Researcher: The target is an FP protein N-terminal domain-containing protein from Arctia plantaginis, possibly a single domain of it: MEQRIQELEQEKLGKFLEIANVPTDTNEEAKNVVENLAATIKQPKDGIKITRRLHARKDLPAKILVELRDEVTQEKWLTEVKSLKPYVADVHPACKNIKYVVYVREAMTQLNKQLLWNAKQELKTKQNYKYVWFKKGYVKAKRDDNEKIYTIRSNEDIQALTTKKK

The starting design is a 63-residue minibinder: MSKEEAFLLLAYYFGKFALYHKLGDEDKAEYYFTEFYSTARKEGATSSKAIIKLMAFFYKLLN

Co-folded model of the target and the binder:
């Protein structure tokens, strides 16, 4: 029941992105950043529906939440960002000469953020898994380049991967 | 915290951010970016423009 509710909440985020490392003070500034990002990755601006700052604690950076037209648009943006690796200089005029890559991710529920973090600690750090990531609404893990991809839906799934087989 | 200690802490966090950014470790890079940002705000850089000026300063120092 709880896992199904979380999966439904995550499905609602399938057309959303988060931008993590571009400081902004207002939603209007964040909207300009996202429009510049669209131009930089050669995506039409009309795929952007809503842009707003996520309010975390006061002393933490506000991430930028972006609602795109649909899940296909979200996938295209993620693909183009990974390919083109836009700089913060390309998306924010105040960052003119700062050549660090913009960090763009699928939007995640808090439960999935916690699950991804737990999976990275237990599998990547402690069990030497080479890859732990989030894709298309699920945490994924792969021990090495030529091995099986596991889908992790819960902390119990993490524990199953850390223990001897039963 | 003194101004000198704050400067050294900012330089440390930004340096670690830049290191892990270069290494492609996005998780650690974001962690140290957050620590840099938080420290800068505690030291009076309360606007995005002020934070970005500090980023530009340390970027030039490292490059």
């Amino acid at each position: 029941m709880e896992q199904r509710i979380q999966e439904l909440e995550q499905e609602k985020l399938g057309k959303f992105l988060e931008i993590a490392n571009v400081p902004t003070d207002t939603n209007e500034e964040a909207k300009n950043v996202v429009e510049n990002l669209a131009a930089t990755i050669k995506q039409p601006k009309d795929g952007i529906k809503i842009t707003r700052r996520l309010h975390a604690r006061k002393d933490l950076p506000a991430k930028i939440l972006v609602e795109l037209r649909d899940e296909v648009t979200q996938e295209k943006w993620l693909t183009e960002v990974k390919s083109l690796k836009p700089y913060v200089a390309d998306v924010h005029p105040a960052c003119k000469n700062i050549k660090y890559v913009v960090y763009v991710r699928e939007a995640m529920t808090q439960l999935n953020k916690q699950l991804l973090w737990n999976a990275k600690q237990e599998l990547k750090t402690k069990q030497n898994y080479k890859y732990v990531w989030f894709k298309k609404g699920y945490v994924k893990a792969k021990r090495d380049d030529n091995e099986k991809i596991y889908t992790i839906r819960s902390n119990e799934d993490i524990q199953a991967l850390t223990t001897k087989k039963k | 915290m003194s101004k000198e200690e704050a400067f050294l802490l900012l330089a440390y966090y930004f340096g670690k951010f830049a290191l892990y950014h270069k290494l492609g470790d996005e998780d650690k890079a974001e962690y140290y970016f957050t620590e840099f940002y938080s420290t800068a705000r505690k030291e009076g850089a309360t606007s995005s423009k002020a934070i970005i000026k500090l980023m530009a300063f340390f970027y030039k120092l490292l490059n």

Where do they meet?

Modeller: All structures and changes in binding here are computed, with no measurement to confirm them. The binder's first helix lies against target Tyr100, Val101 and Tyr103. Its second covers target Pro23 and Pro61 and offers acidic side chains to Lys63, Arg105 and Lys120. Its third meets the target loops from Pro23 to Asp25 and from His92 to Tyr100. Each round is compared with the parent sequence, the best design so far.

Researcher: Binder Tyr37, in helix 2, rests on target Pro23, Leu60 and Pro61. How does Y37M alter recognition of the target?

Modeller: Predicted recognition is essentially unchanged, so the parent sequence stays. Methionine loses Leu60 but still reaches the prolines, suggesting that a flexible nonpolar chain can stand in for the ring.

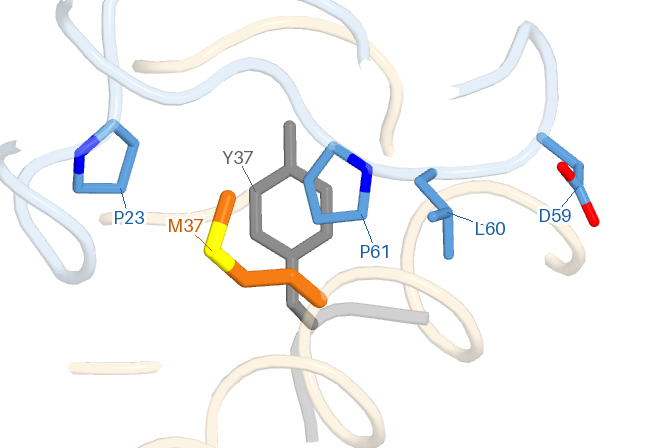
Y37M is shown with the old side chain in gray, the new in orange, and target Pro23, Asp59, Leu60 and Pro61 in blue. Dashes in these pictures mark polar contacts in a single prediction; a bond that most other predictions lack is treated as absent in the text.

Researcher: Binder Ala29, also in helix 2, touches target Tyr103. Is A29I a good or bad idea for binding?

Modeller: A bad idea; predicted binding drops. Isoleucine still meets Tyr103, but binder Glu30 loses target Ala20. The branched side chain may crowd a closely fitting spot.

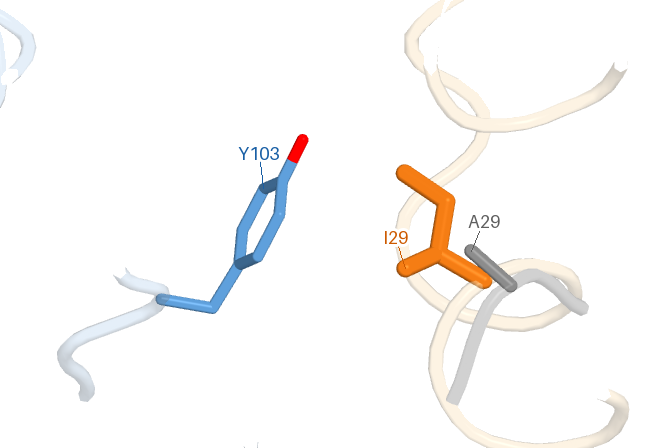
A29I is shown beside target Tyr103.

Researcher: Binder Ala18 touches target Tyr100, Asp27 forms a salt bridge with target Lys120, and loop residue Ser47 grazes target Asp25. Do A18K, D27N and S47E improve binding?

Modeller: No, it is predicted to bind far worse. No reliable bound arrangement emerges, so contacts cannot explain the result. Removing the charge facing Lys120 and enlarging residue 18 could each contribute.

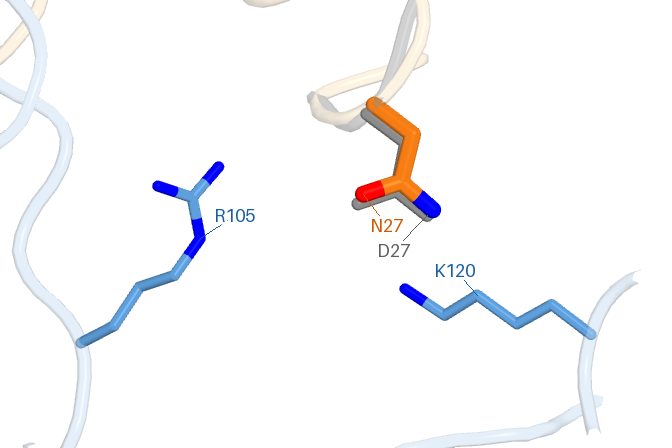
D27N is overlaid on the parent sequence's pose, near target Arg105 and Lys120.

Researcher: Binder Glu30 touches target Ala20 and pairs with Lys63 and Arg105, while binder Phe33 lies on target Asn21 and Pro23. How do E30M and F33I, with A18Y beside target Tyr100, alter recognition?

Modeller: Recognition is expected to worsen. Met30 touches target Ala20 and Tyr103 but cannot form salt bridges, and neither Tyr18 nor Ile33 holds a steady contact. Binder His21 also loses its hydrogen bond to target Val101. Lost charge pairing and poorer fit are both plausible causes.

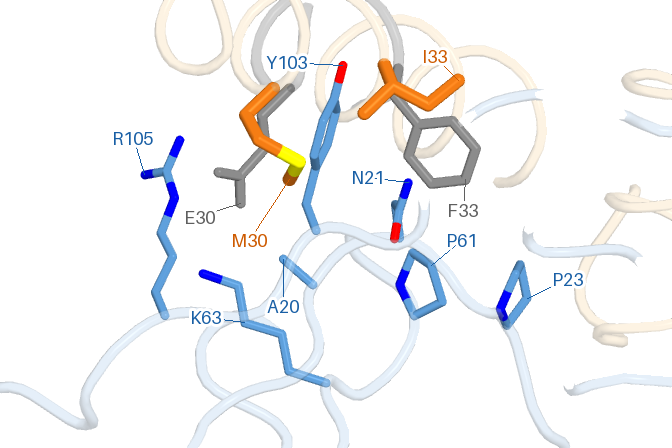
E30M and F33I are shown with target Ala20, Asn21, Pro23, Lys63, Tyr103 and Arg105.

Researcher: Binder Ile52, in helix 3, nestles among target Pro23, His92, Ala94 and Cys95. I52N: good idea or bad?

Modeller: Bad; modelled binding falls steeply. Asparagine retains only Cys95, and binder Ala56 parts from target Ile98. This largely nonpolar pocket probably gives an amide little in return for shedding its water.

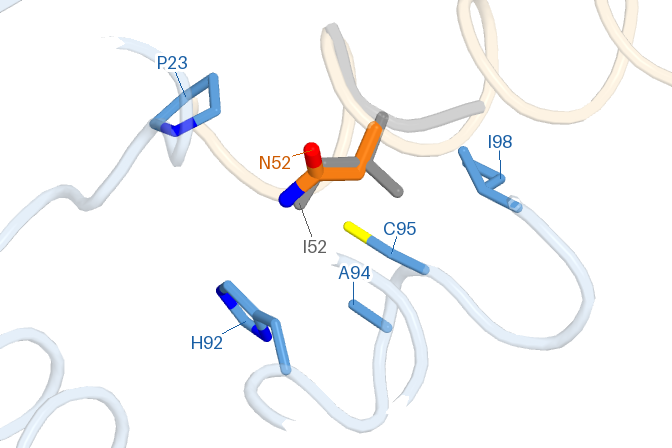
I52N is shown among target Pro23, His92, Ala94, Cys95 and Ile98.

Researcher: Further along helix 3, binder Tyr59 lies against target Ile98, Lys99 and Tyr100. Does Y59E make it bind better?

Modeller: No, predicted binding is weaker. Glutamate touches and hydrogen-bonds to Tyr100 but gives up Ile98 and Lys99, while binder Ile51 and Met55 lose target Pro23. The broad ring may help seat the whole helix.

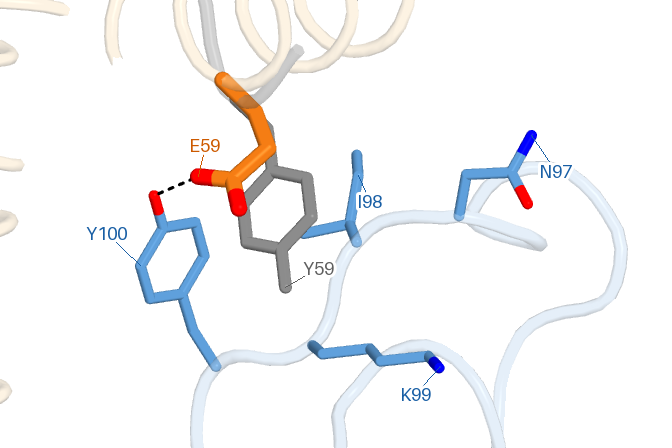
Y59E is shown beside target Asn97, Ile98, Lys99 and Tyr100.

Researcher: Binder Ala18 meets target Tyr100, Phe33 covers target Asn21 and Pro23, and Arg41 hydrogen-bonds to the backbone of target Lys58. What do A18V, F33D and R41S do to recognition?

Modeller: Computed recognition worsens greatly, with no dependable pose to inspect. Placing a carboxylate against proline could be costly, but that effect cannot be separated from the other mutations.

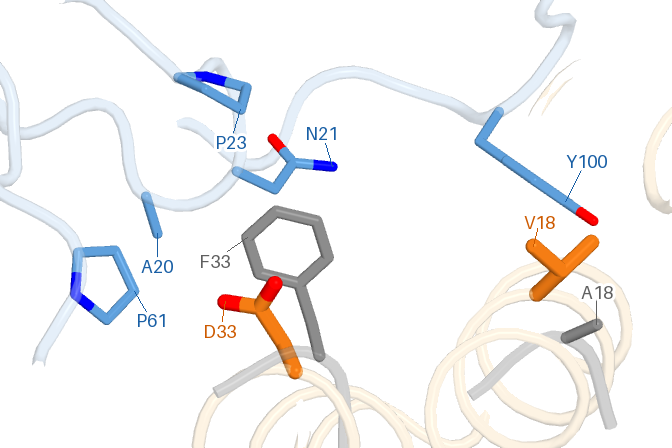
F33D and A18V are overlaid on the parent sequence's pose, near target Asn21, Pro23 and Tyr100.

Researcher: Binder His21 touches target Tyr100, Val101 and Tyr103 and hydrogen-bonds to Val101's backbone. Binder Glu26 touches Tyr103, and Tyr59 spans target Ile98 to Tyr100. Are H21F, E26Y and Y59W a good idea?

Modeller: A bad one; predicted binding drops sharply. The new rings keep those neighbours, and Trp59 hydrogen-bonds to the backbone of target Asn97. However, Phe21 cannot make the bond to Val101, and binder Phe14 and Ala18 lose Tyr100. The combined bulk may displace helix 1.

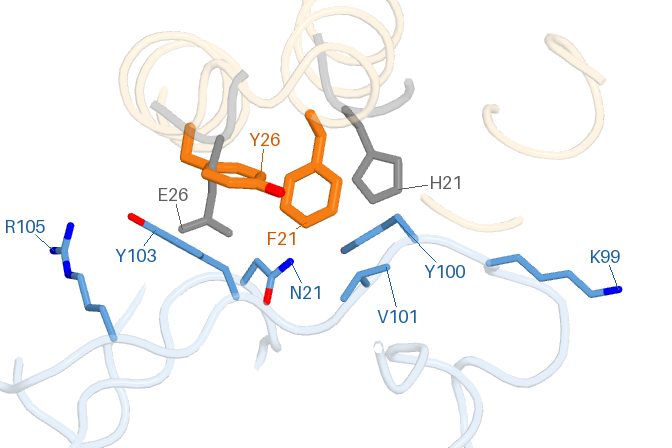
H21F and E26Y are shown with target Tyr100, Val101, Tyr103 and Arg105.

Researcher: Does Y59F alone, where the binder's tyrosine meets target Ile98, Lys99 and Tyr100, improve binding?

Modeller: No, predicted binding stays about the same, and the mutation is not kept. Phenylalanine preserves those contacts and also touches target Asn97, so the ring appears to matter more than its hydroxyl.

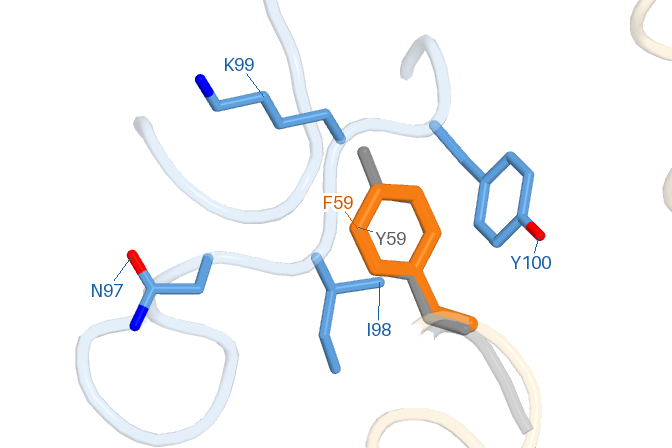
Y59F is shown against target Asn97 through Tyr100.

Researcher: Binder Phe14 rests on target Tyr100, Ser47 skims target Asp25, and Ile52 fills the pocket beside target Pro23. How do F14I, S47R and I52L affect recognition?

Modeller: Recognition is predicted to be much poorer, and the binder finds no convincing placement. The mutations at 14 and 52 stay hydrophobic, so shape may matter, although the added arginine could also be responsible.

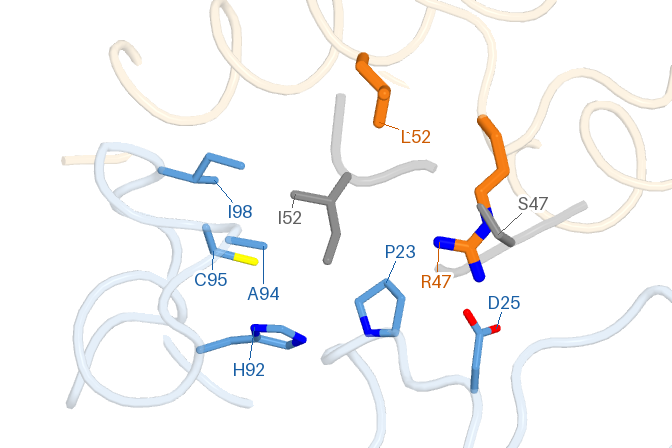
I52L and S47R are overlaid on the parent sequence's pose, near target Pro23, Asp25, His92 and Cys95.

Researcher: Binder Phe33 meets target Asn21 and Pro23, Tyr59 lines target Ile98 to Tyr100, and the binder's terminal Asn63 brushes Tyr100. F33D, Y59F and N63R: good idea or bad?

Modeller: Bad; expected binding falls a long way, leaving no trustworthy contacts to read. Y59F was neutral alone, and F33D appeared in another large loss, which casts suspicion on the aspartate without isolating it.

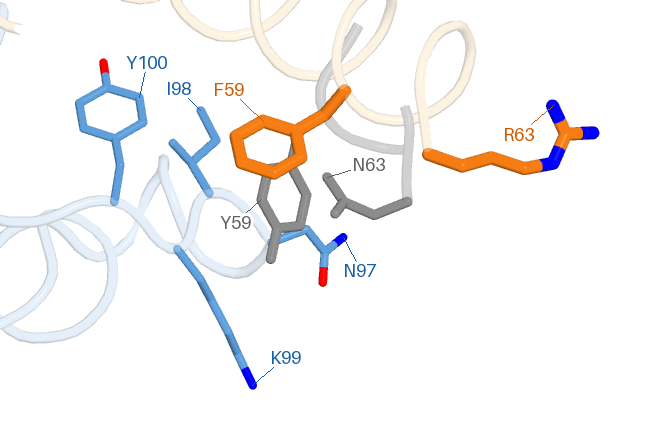
Y59F and N63R are shown with target Asn97 through Tyr100.

Researcher: Does Y59Q, replacing the binder's ring against target Ile98, Lys99 and Tyr100, strengthen binding?

Modeller: No, it is modelled to bind worse. Glutamine hydrogen-bonds to the backbones of target Asn97 and Lys99, but rests only against Tyr100. As with glutamate, new hydrogen bonds seem not to repay the lost aromatic surface.

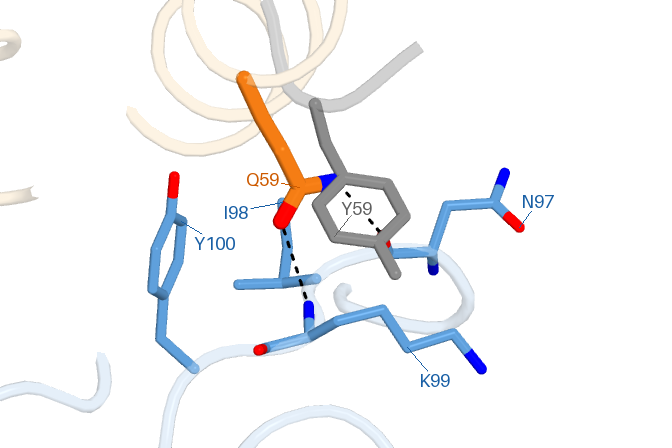
Y59Q is shown beside target Asn97, Ile98, Lys99 and Tyr100.

Researcher: Binder Phe17 touches target Tyr100 and Tyr103, and binder Ala29 touches Tyr103. Binder Ser48 sits on target Pro23 and Thr24, hydrogen-bonding to target Asp25 and Glu29. How do F17M, A29G and S48A alter recognition?

Modeller: Predicted recognition improves, and this becomes the parent sequence. Met17 keeps only Tyr100, while Gly29 scarcely reaches Tyr103. Ala48 gives up the hydroxyl's bonds but lies against Pro23, Thr24 and Asp25, retaining its backbone hydrogen bond to Asp25. Binder Ser38 gains target Asp59. Smaller side chains may let the helices settle more comfortably, though no single mutation can be credited.

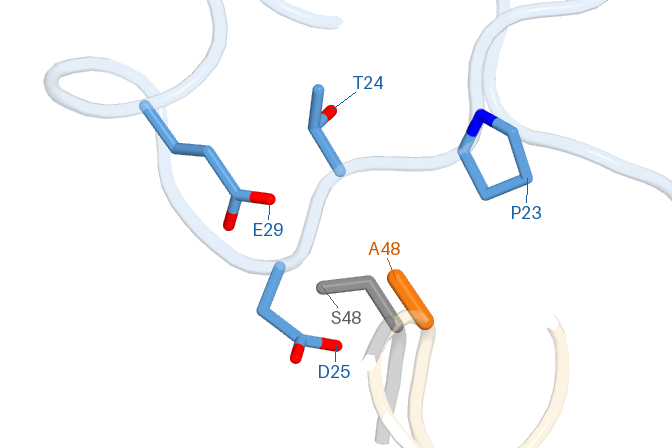
S48A is shown with target Pro23, Thr24, Asp25 and Glu29.

Researcher: Binder Asp27 pairs with target Lys120, Ala48 now lies along target Pro23 to Asp25, and binder Lys49 grazes Asp25. Are D27E, A48L and K49R good or bad for binding?

Modeller: Bad; computed affinity declines. Glu27 keeps the salt bridge, but Leu48 loses the backbone hydrogen bond and Arg49 has no stable partner. Binder Phe33 and Tyr37 also lose Pro23, perhaps because leucine pushes that target loop away.

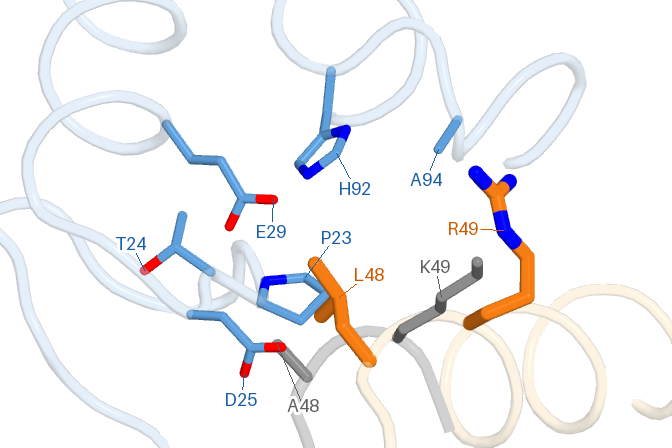
A48L and K49R are shown near target Pro23, Thr24, Asp25 and Glu29.

Researcher: Binder Ala18 touches target Tyr100, which binder Leu62 only brushes. Binder Glu30 touches target Ala20 and Tyr103 and pairs with Lys63 and Arg105. Do A18P, E30R and L62T improve binding?

Modeller: No, predicted binding is far weaker. Pro18 and Thr62 keep similar contacts, but Arg30 loses the salt bridges and brings positive charge close to Arg105. Binder His21 loses its hydrogen bond to target Val101. Repulsion is a likely contributor, and proline may also distort helix 1.

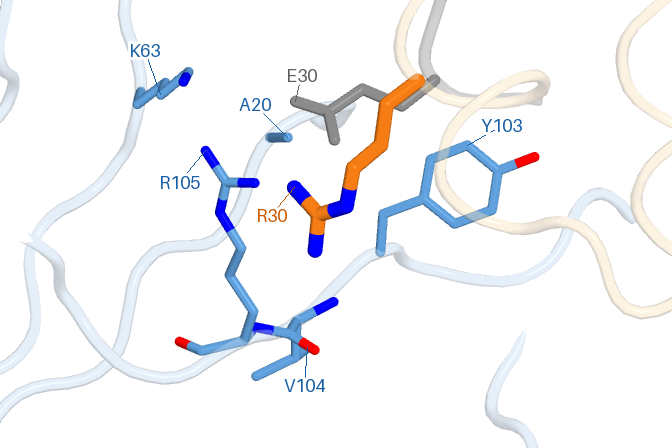
E30R is shown with target Ala20, Lys63, Tyr103 and Arg105.

Researcher: Binder Phe14 and Met17 lean on target Tyr100, and binder Asn63 just reaches it. How do F14W, M17L and N63V change recognition?

Modeller: Modelled recognition is about the same, so the parent sequence stands. Trp14 and Leu17 still contact Tyr100, and Val63 remains peripheral. This exposed-looking edge of the interface seems to accept different hydrophobic partners.

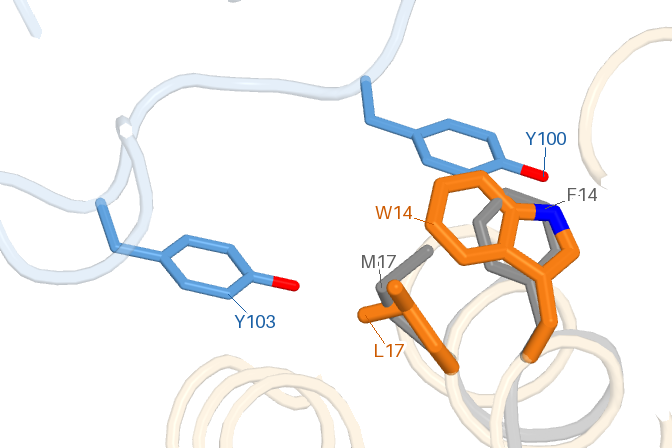
M17L and F14W are shown beside target Tyr100 and Tyr103.

Researcher: Binder His21, in helix 1, now touches target Tyr100 and Val101 and hydrogen-bonds to the latter's backbone. H21N: good idea or bad?

Modeller: Good idea; predicted affinity rises, and H21N joins the parent sequence. Asparagine keeps those interactions and adds a hydrogen bond to target Tyr103. Binder Glu26 also trades a backbone hydrogen bond to target Arg105 for a salt bridge. The compact amide probably fits the nearby polar groups better than histidine's ring.

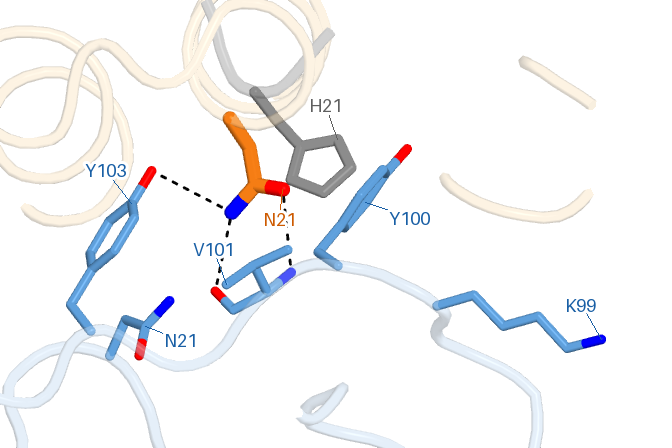
H21N is shown with target Tyr100, Val101 and Tyr103.

Researcher: Binder Asn21 bonds to target Val101 and Tyr103, Ala48 lines target Pro23 to Asp25, and Tyr59 covers target Asn97 to Tyr100. Do N21D, A48S and Y59D make it bind better?

Modeller: No, it is expected to bind worse. Asp21 keeps the same contacts, and Ser48 regains hydrogen bonds to target Asp25 and Glu29. The binder's Asp59, however, has only a hydrogen bond to Tyr100. Losing the ring would fit the earlier rounds, though the other mutations may contribute.

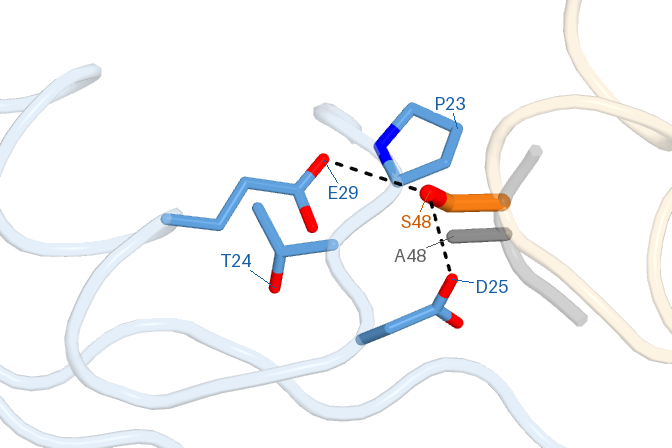
A48S is shown beside target Pro23, Thr24, Asp25 and Glu29.

Researcher: Binder Glu30 touches target Ala20 and Tyr103 and bridges to Lys63 and Arg105. How does E30D alter recognition?

Modeller: Predicted recognition holds roughly steady, and the parent sequence is retained. Aspartate loses Ala20 but keeps Tyr103 and the salt bridges, suggesting that charge matters more than length here.

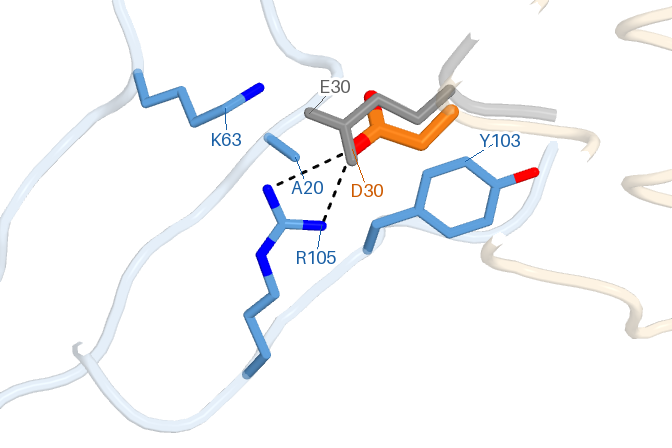
E30D is shown with target Ala20, Lys63, Tyr103 and Arg105.

Researcher: Which design comes out best overall?

Modeller: The one carrying F17M, H21N, A29G and S48A, which has a confidently modelled interface and is predicted to bind better than the start: MSKEEAFLLLAYYFGKMALYNKLGDEDKGEYYFTEFYSTARKEGATSAKAIIKLMAFFYKLLN

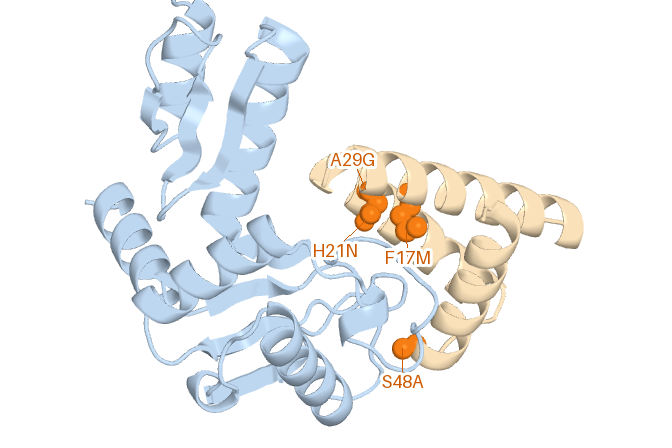
The final complex is shown with the target in pale blue, the binder in pale orange, and side chains that differ from the start as orange spheres.

Researcher: What does this target want from a binder?

Modeller: The predictions favor nonpolar cover for the target's loops: isoleucine at binder position 52 in the pocket beside target Pro23, and tyrosine or phenylalanine at 59 along target Asn97 to Tyr100. Binder Phe33 probably belongs with them, though it changes only alongside other mutations. Position 37 tolerates methionine, and 14 and 17 accept some alternative hydrophobic side chains against target Tyr100.

For polar contacts, they favor asparagine at binder position 21, bonding to target Val101 and Tyr103, and an acid at 30 facing target Lys63 and Arg105. Acids at 26 and 27 complement target Arg105 and Lys120, with less direct support. Small residues appear to suit 29 and, judging from combined mutations, 18 and 48.

They argue against a polar residue at 52, bulk at 29, positive charge at 30, and trading the ring at 59 for hydrogen bonds.